The target was a DNA-binding MarR family transcriptional regulator from an unclassified Sphingobium.

Target sequence: MPQLTRTRLEMCHRLIACRKIVGDRLGYGMCPSPILDMLLELFVTTHERRPVYSWSLCMFAHVPISTALRKMETMEQEGMVIREKTGRDRRRIQVCLTPEGRAAVEGLLDRLAQIYAGEPLSASVPPGPRHLPASGALSSQD

Starting minibinder sequence: GEAEAEKILRKAYADDPEIVELAIKALKSAKKIIKKSPKYGDILDDAYDEFFELVEEIINDEEDKIRAEKFFRNFAKEVKKIEKSQ

The predicted pose of the binder on its target:
């Protein structure tokens, strides 16, 4: 598995865990992000090569199922996912990321990974050379 | 069918009969809602098929029981919410 893919999956799992902490502490109804939550799960399952079906995906949205269904329709209209009937008698509804949806999630994960690595965020302060940290010994010698 | 699924579930979850009761009650409720609700019919039809697929998986691989239990508890919870909203 390429290192970039491993880094993206790690960030994805961390973000899912962060979303769960927020939902558990504040309530998912106060801080809903159903599209994000569903996209993150689709990203994980895509790399696990497991089909995700519409019922299970709705459970990852953390909102009432009627709301999750409406958001899934929005995701499809925006070109982020497709829904396909599959399985025996074609009654299962598989949900897949499109190439555009996957690229959007990858870009999101790459940017978040930079933030969690502690890199500077300011556009006016470039992530420059480490000329200053050596003088940081003046602040603490513990 | 439902009778066969119930036998399999009682064997697999002999130590936790509560999950079997929840799962079977929810399955029966979902079947009724599928017939009556255009809003929820398709999503519950998907869940109904997943229910039986998971029952088949625990016959063949008992390691799948933990994953299946999560599905059955979520299924029962959500079907109950839908039933109350009708």
């Amino acid at each position: 598995m390429p290192q970039l893919t491993r880094t993206r999956l790690e960030m994805c799992h961390r973000l899912i865990a962060c979303r769960k902490i927020v939902g558990d502490r504040l309530g998912y109804g106060m801080c809903p992000s159903p599209i994000l939550d569903m996209l993150l799960e689709l990203f994980v399952t895509t790399h696990e090569r497991r089909p995700v079906y519409s019922w299970s995906l709705c459970m990852f949205a953390h909102v009432p199922i009627s709301t999750a269904l409406r958001k899934m329709e929005t995701m499809e209209q925006e070109g982020m996912v497709i829904r396909e009937k599959t399985g025996r008698d074609r009654r299962r509804i598989q949900v897949c990321l499109t190439p555009e949806g996957r690229a959007a999630v990858e870009g999101l994960l790459d940017r978040l990974a930079q933030i969690y690595a502690g890199e500077p965020l300011s556009a006016s302060v470039p992530p420059g050379p480490r000329h200053l940290p050596a003088s940081g010994a003046l602040s603490s010698q513990d | 069918g439902e009778a066969e699924a119930e036998k399999i579930l009682r064997k697999a979850y002999a130590d936790d009969p509560e999950i079997v009761e929840l799962a079977i009650k929810a399955l029966k409720s979902a079947k009724k809602i599928i017939k009556k609700s255009p809003k929820y019919g398709d999503i519950l039809d998907d869940a109904y098929d997943e229910f039986f697929e998971l029952v088949e998986e625990i016959i063949n691989d008992e390691e799948d029981k933990i994953r299946a239990e999560k599905f059955f508890r979520n299924f029962a919870k959500e079907v109950k919410k839908i039933e109350k909203s009708q």

All structures and effects described here were predicted by a structural model and have not been verified by measurement.

The D45E/E53Y candidate's predicted binding fell far below that of the starting design. Both positions lay on binder helix 3, where D45 had formed a salt bridge with target R91 and E53 another with target R92. One swap lengthened an acidic side chain and the other removed a charge, and the model could no longer place the binder reliably. Either change could have been responsible. The starting sequence remained the working design.

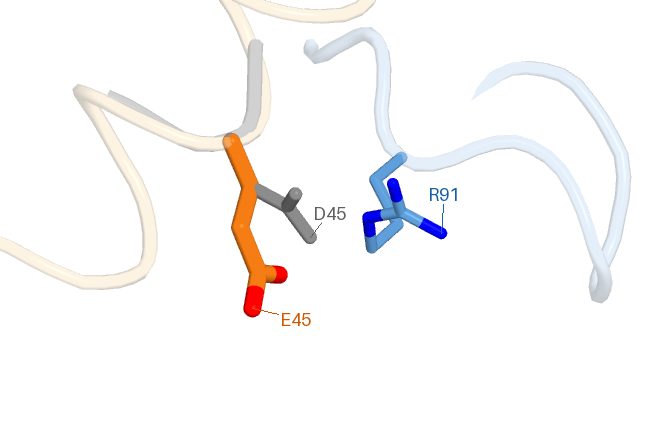
D45E beside target R91, with the old side chain in gray, the new one in orange and the target in blue, as in all close-ups. Dashes in these pictures mark polar contacts in a single prediction; a bond that most other predictions lack is treated as absent in the text.

The Y48D candidate's engagement with the target likely intensified. Y48, on helix 3, had only grazed target R91, whereas the aspartate lay against it and formed a salt bridge, a plausible source of the gain. Nearby, binder D45 also came to pack against that arginine, while binder D46 lost a backbone hydrogen bond to target R92. This candidate became the working design.

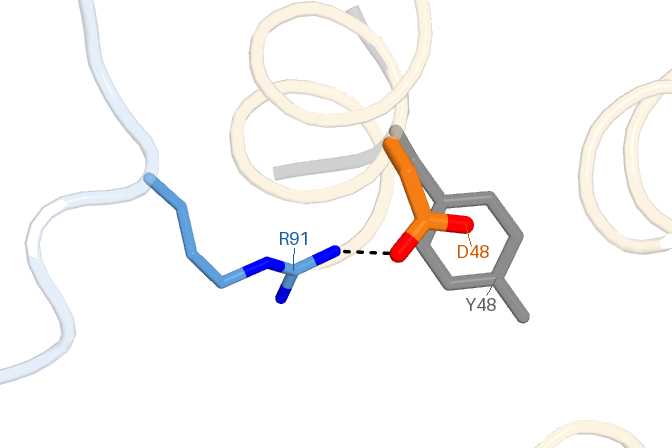
Y48D beside target R91.

The model estimated that F71P greatly diminished binding. F71, on binder helix 4, had rested against target W55, and with proline there no dependable binding mode emerged. Proline both removes the aromatic ring and lacks the amide hydrogen needed for helical hydrogen bonding, so lost packing and a distorted helix may each have contributed. The swap was discarded.

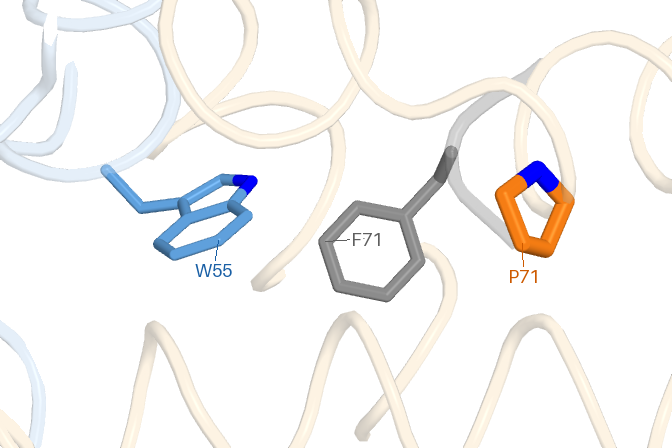
F71P superimposed on the working design's pose, with target W55.

Once E50M was made, the predicted interaction was severely undermined. E50, on helix 3, had lain along target R92 and formed a salt bridge with it. Methionine offers similar reach without a charge, and the candidate had no well-defined placement, suggesting that packing alone could not replace the ion pair. E50 was retained.

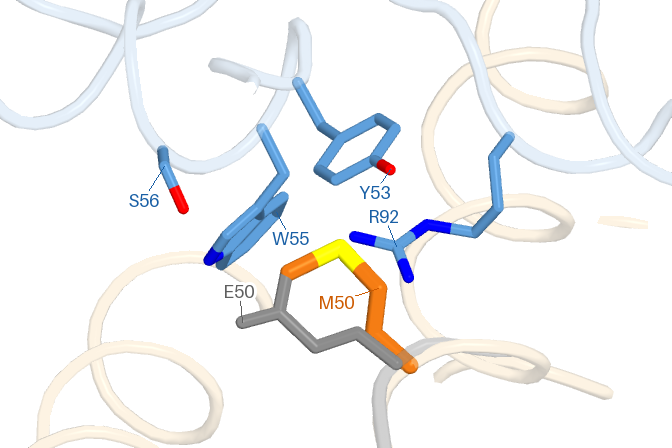
E50M superimposed on the working design's pose, with target Y53, W55, S56 and R92.

D46Y/D48Q, applied to the working design, yielded a much looser predicted binder. D46 had hydrogen-bonded to the backbone of target S54, W55 and I93 and to the S54 side chain, while touching target R92 and I93 and forming a salt bridge with the arginine. D48 had paired with target R91. A bulky tyrosine probably could not reproduce the network around position 46, and glutamine lacks the charge for a salt bridge. The modelled complex was too uncertain to apportion the loss, and neither swap was kept.

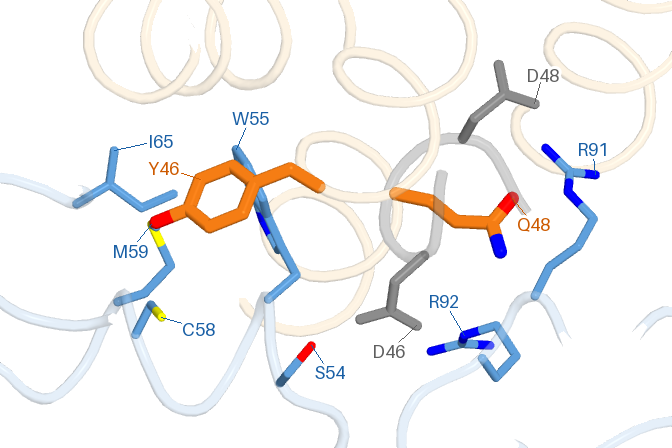
D46Y/D48Q superimposed on the working design's pose, with target S54, W55, C58, M59, I65, R91 and R92.

For mutant L44K/D46A, computed target binding was sharply diminished. Binder L44 had made hydrophobic contact with target W55, and lysine brought a positive charge to that nonpolar position. Alanine at 46 removed the carboxylate behind the polar network just described. No reliable bound arrangement was found, and although either swap might explain that, neither was tested alone. Both were dropped.

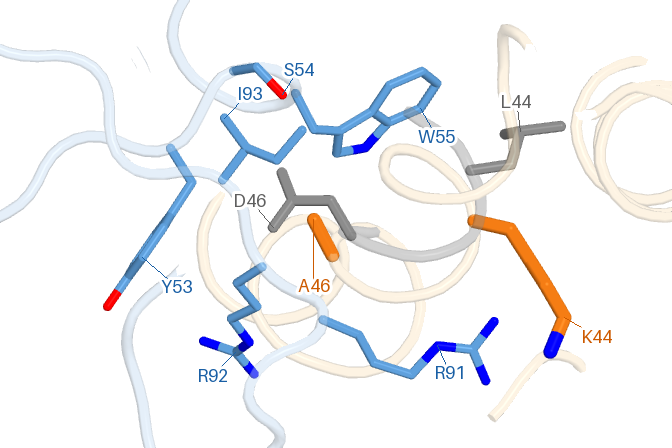
L44K/D46A with target Y53, S54, W55, R91, R92 and I93.

The I82F candidate's modelled binding fell well short of the working design's. I82, near the end of binder helix 4, had met target I65 in an aliphatic contact. The larger, flat phenylalanine may not have fitted that space, although the binder's position became too uncertain to confirm a clash. Isoleucine stayed.

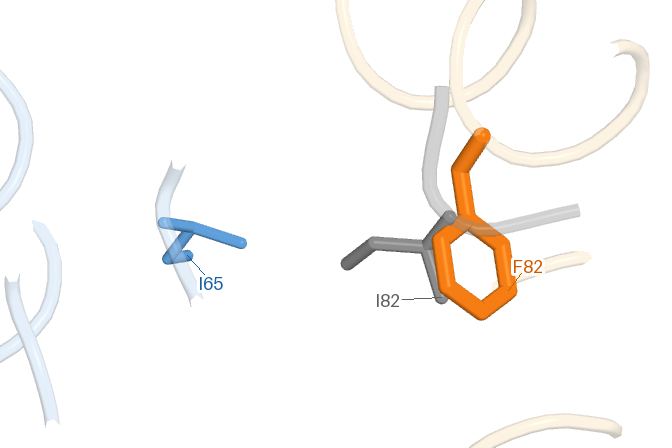
I82F superimposed on the working design's pose, with target I65.

The F71L candidate's engagement with the target likely faded substantially. Leucine is hydrophobic and well suited to helices, yet like proline it left the model without a credible complex. Together, the two results suggested that contact with target W55 depended on the size or aromatic surface of phenylalanine, beyond any need for an intact helix. F71 was kept.

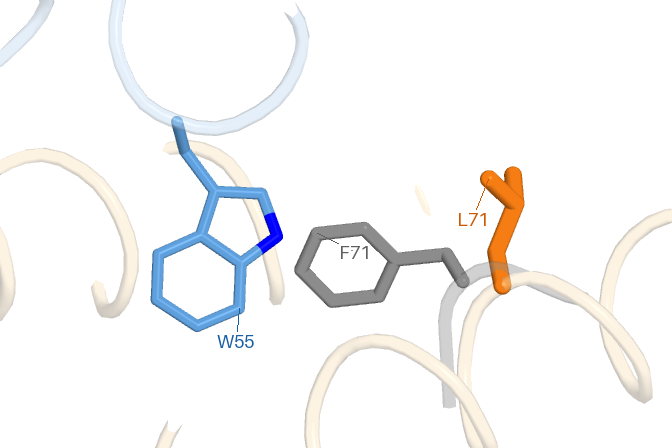
F71L superimposed on the working design's pose, with target W55.

By the model's estimate, D42Y weakened binding drastically. In the working design, D42 on helix 3 formed a salt bridge with K85, on a target strand. Tyrosine removed the negative charge and added bulk, either of which could explain why the candidate could not be placed with confidence. The swap was rejected.

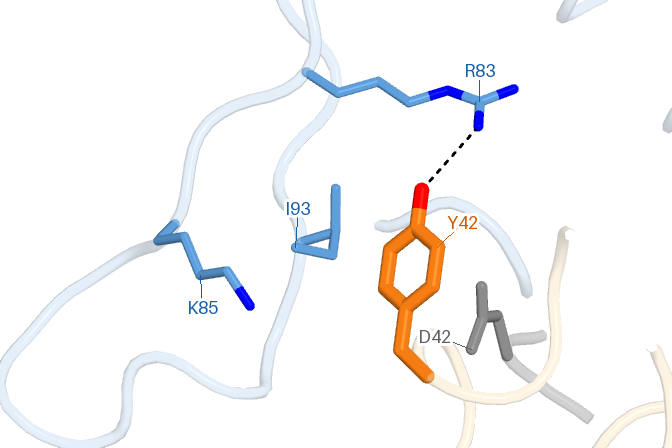
D42Y with target R83, K85 and I93.

With E50F in place, the modelled interaction was heavily undermined. An aromatic ring can in principle stack against arginine, but no trustworthy arrangement arose to replace the salt bridge between binder E50 and target R92. As with methionine, a hydrophobic side chain appeared a poor substitute for the acid, and the working design was unchanged.

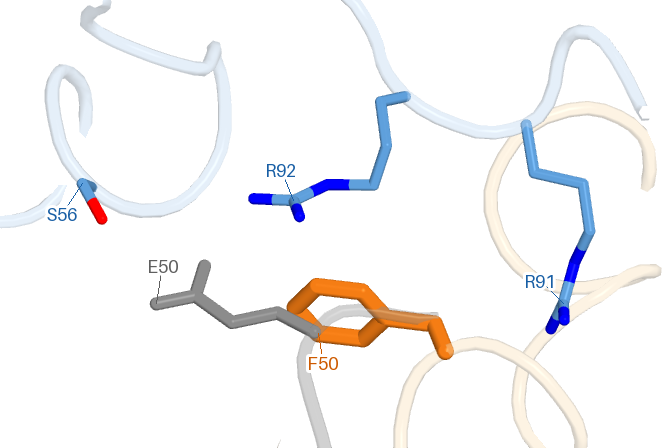
E50F superimposed on the working design's pose, with target S56, R91 and R92.

E50D yielded a binder expected to hold the target far more loosely than the working design. Aspartate preserved the charge but shortened the side chain by one methylene, and the bound geometry again became uncertain. Charge alone therefore seemed insufficient: position 50 probably also needed glutamate's reach to lie along target R92 and pair with it. The swap was not adopted.

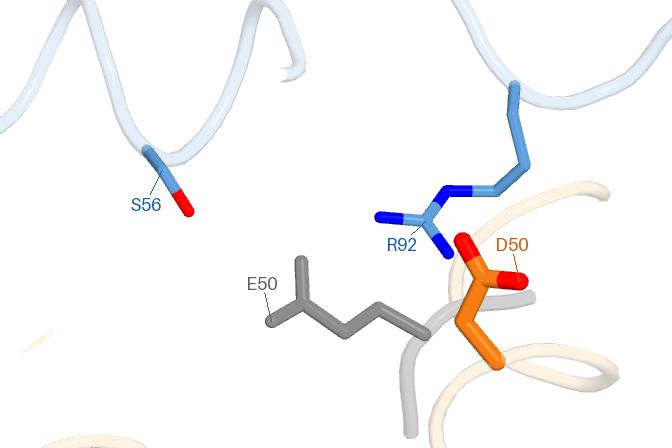
E50D superimposed on the working design's pose, with target S56 and R92.

In mutant D42G, predicted target binding was greatly reduced. Glycine removed the side chain that had paired with target K85, and the model settled on no convincing complex. Because a large and a minimal replacement both fared badly, the lost salt bridge was the simplest shared explanation, though glycine may also have loosened helix 3. D42 remained.

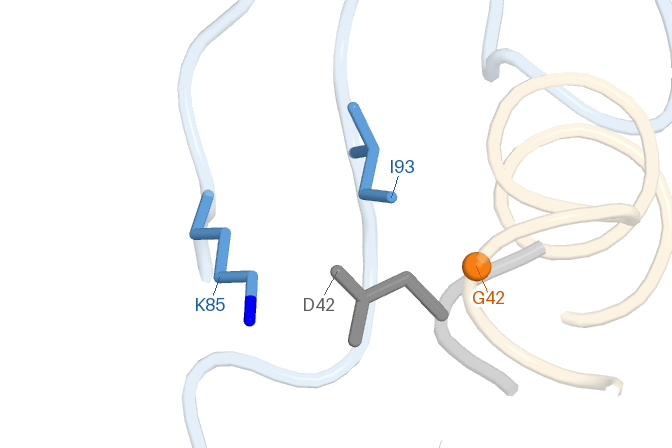
D42G superimposed on the working design's pose, with target K85 and I93.

The A12V/Y13F candidate outperformed the working design in predicted binding. Binder position 12 lay in helix 1 and position 13 in the following loop, and neither made persistent contact with the target before or after the swaps. The contacts thus did not explain the gain. Greater hydrophobicity might have improved the binder's internal packing, but neither swap could be credited individually. Both were carried forward alongside Y48D.

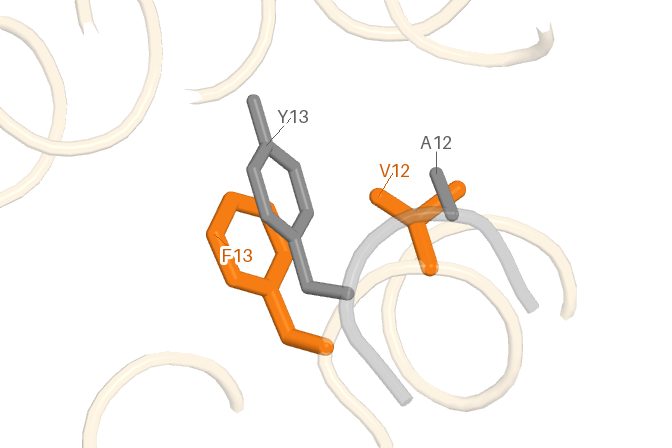
A12V/Y13F, with no target residue near enough to be drawn.

With A47F, engagement with the target likely fell steeply relative to the new working design. The methyl group of A47, on helix 3, had sat against target W55, which also touched binder I43, L44, F71, F75 and E78. Such a crowded site probably had no room for a phenyl ring, consistent with the absence of a reliable modelled complex. Alanine was retained.

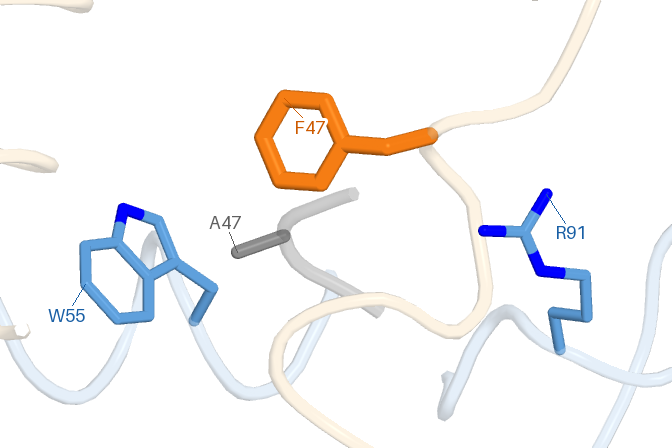
A47F superimposed on the working design's pose, with target W55 and R91.

The model indicated that I43V diminished binding by a wide margin. I43, on helix 3, had nestled among target S54, W55, I65 and L69. Valine keeps the branched, nonpolar character and is only one carbon smaller, yet the binder's placement became doubtful. This suggested that the patch needed isoleucine's full length to fill it, and the swap was set aside.

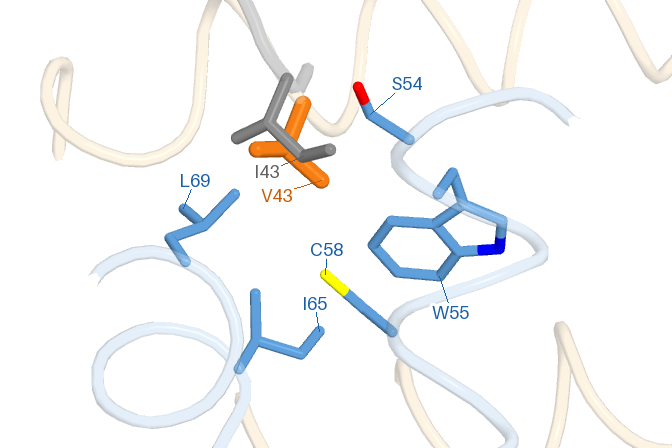
I43V with target S54, W55, C58, I65 and L69.

Once D49A was made, the predicted interaction was strengthened. D49, on helix 3, had touched target R91 and R92 and formed salt bridges with both; alanine kept the packing and gave up the ion pairs. The contacts alone did not account for the improvement. Possibly the neighboring binder acids already satisfied both arginines, so that alanine eased repulsion among the carboxylates while favoring the helix. The swap was kept.

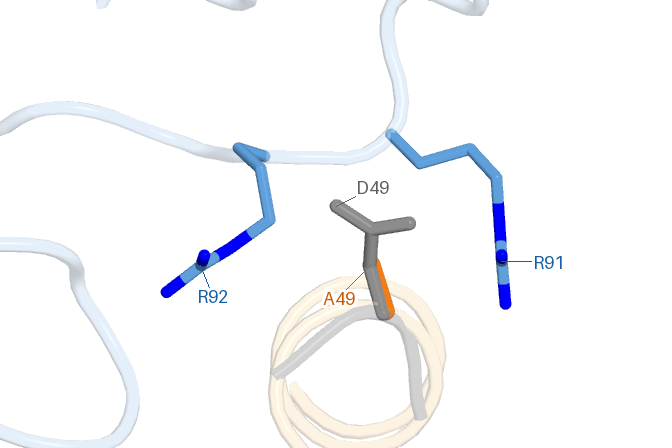
D49A beside target R91 and R92.

The best design overall carried A12V/Y13F/Y48D/D49A. It was predicted to bind far better than the starting design, and its interface was modelled with confidence.

Final sequence: GEAEAEKILRKVFADDPEIVELAIKALKSAKKIIKKSPKYGDILDDADAEFFELVEEIINDEEDKIRAEKFFRNFAKEVKKIEKSQ

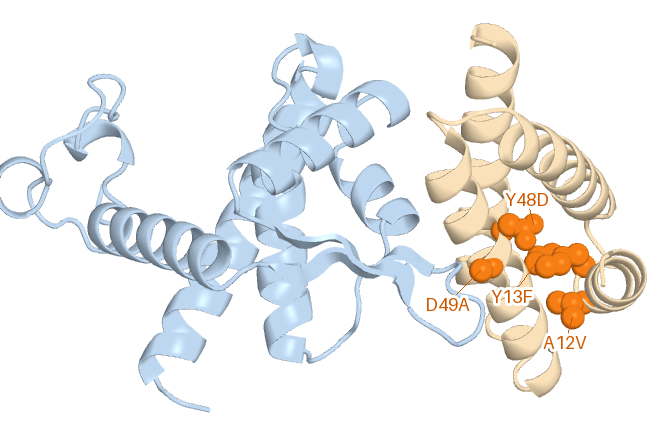
The final complex, with the target in pale blue, the binder in pale orange and the side chains changed by A12V/Y13F/Y48D/D49A as orange spheres.

Taken together, the predictions favored a binder that presented well-placed acids to the target's basic residues. On helix 3, D42 paired with target K85, D45 and D48 with target R91, and D46, E50 and E53 with target R92. Binder D46 also hydrogen-bonded to target S54 and the nearby backbone, and E50 to target S56. Single swaps supported aspartate at 42 and 48 and specifically glutamate at 50, whereas the evidence for 45, 46 and 53 came from contacts and paired swaps. More negative charge was not always preferred, since alanine did better than aspartate at 49.

The predictions also favored closely fitted hydrophobic side chains around target W55, I65 and L69: isoleucine at binder positions 43 and 82, a small alanine at 47 and phenylalanine at 71, with Y40, L44, F75 and E78 supplying further packing in the final model. They disfavored removing the charge at 42 or 50, shortening the acid at 50, trimming 43 or 71, placing proline at 71, and introducing a bulky ring at 47 or 82.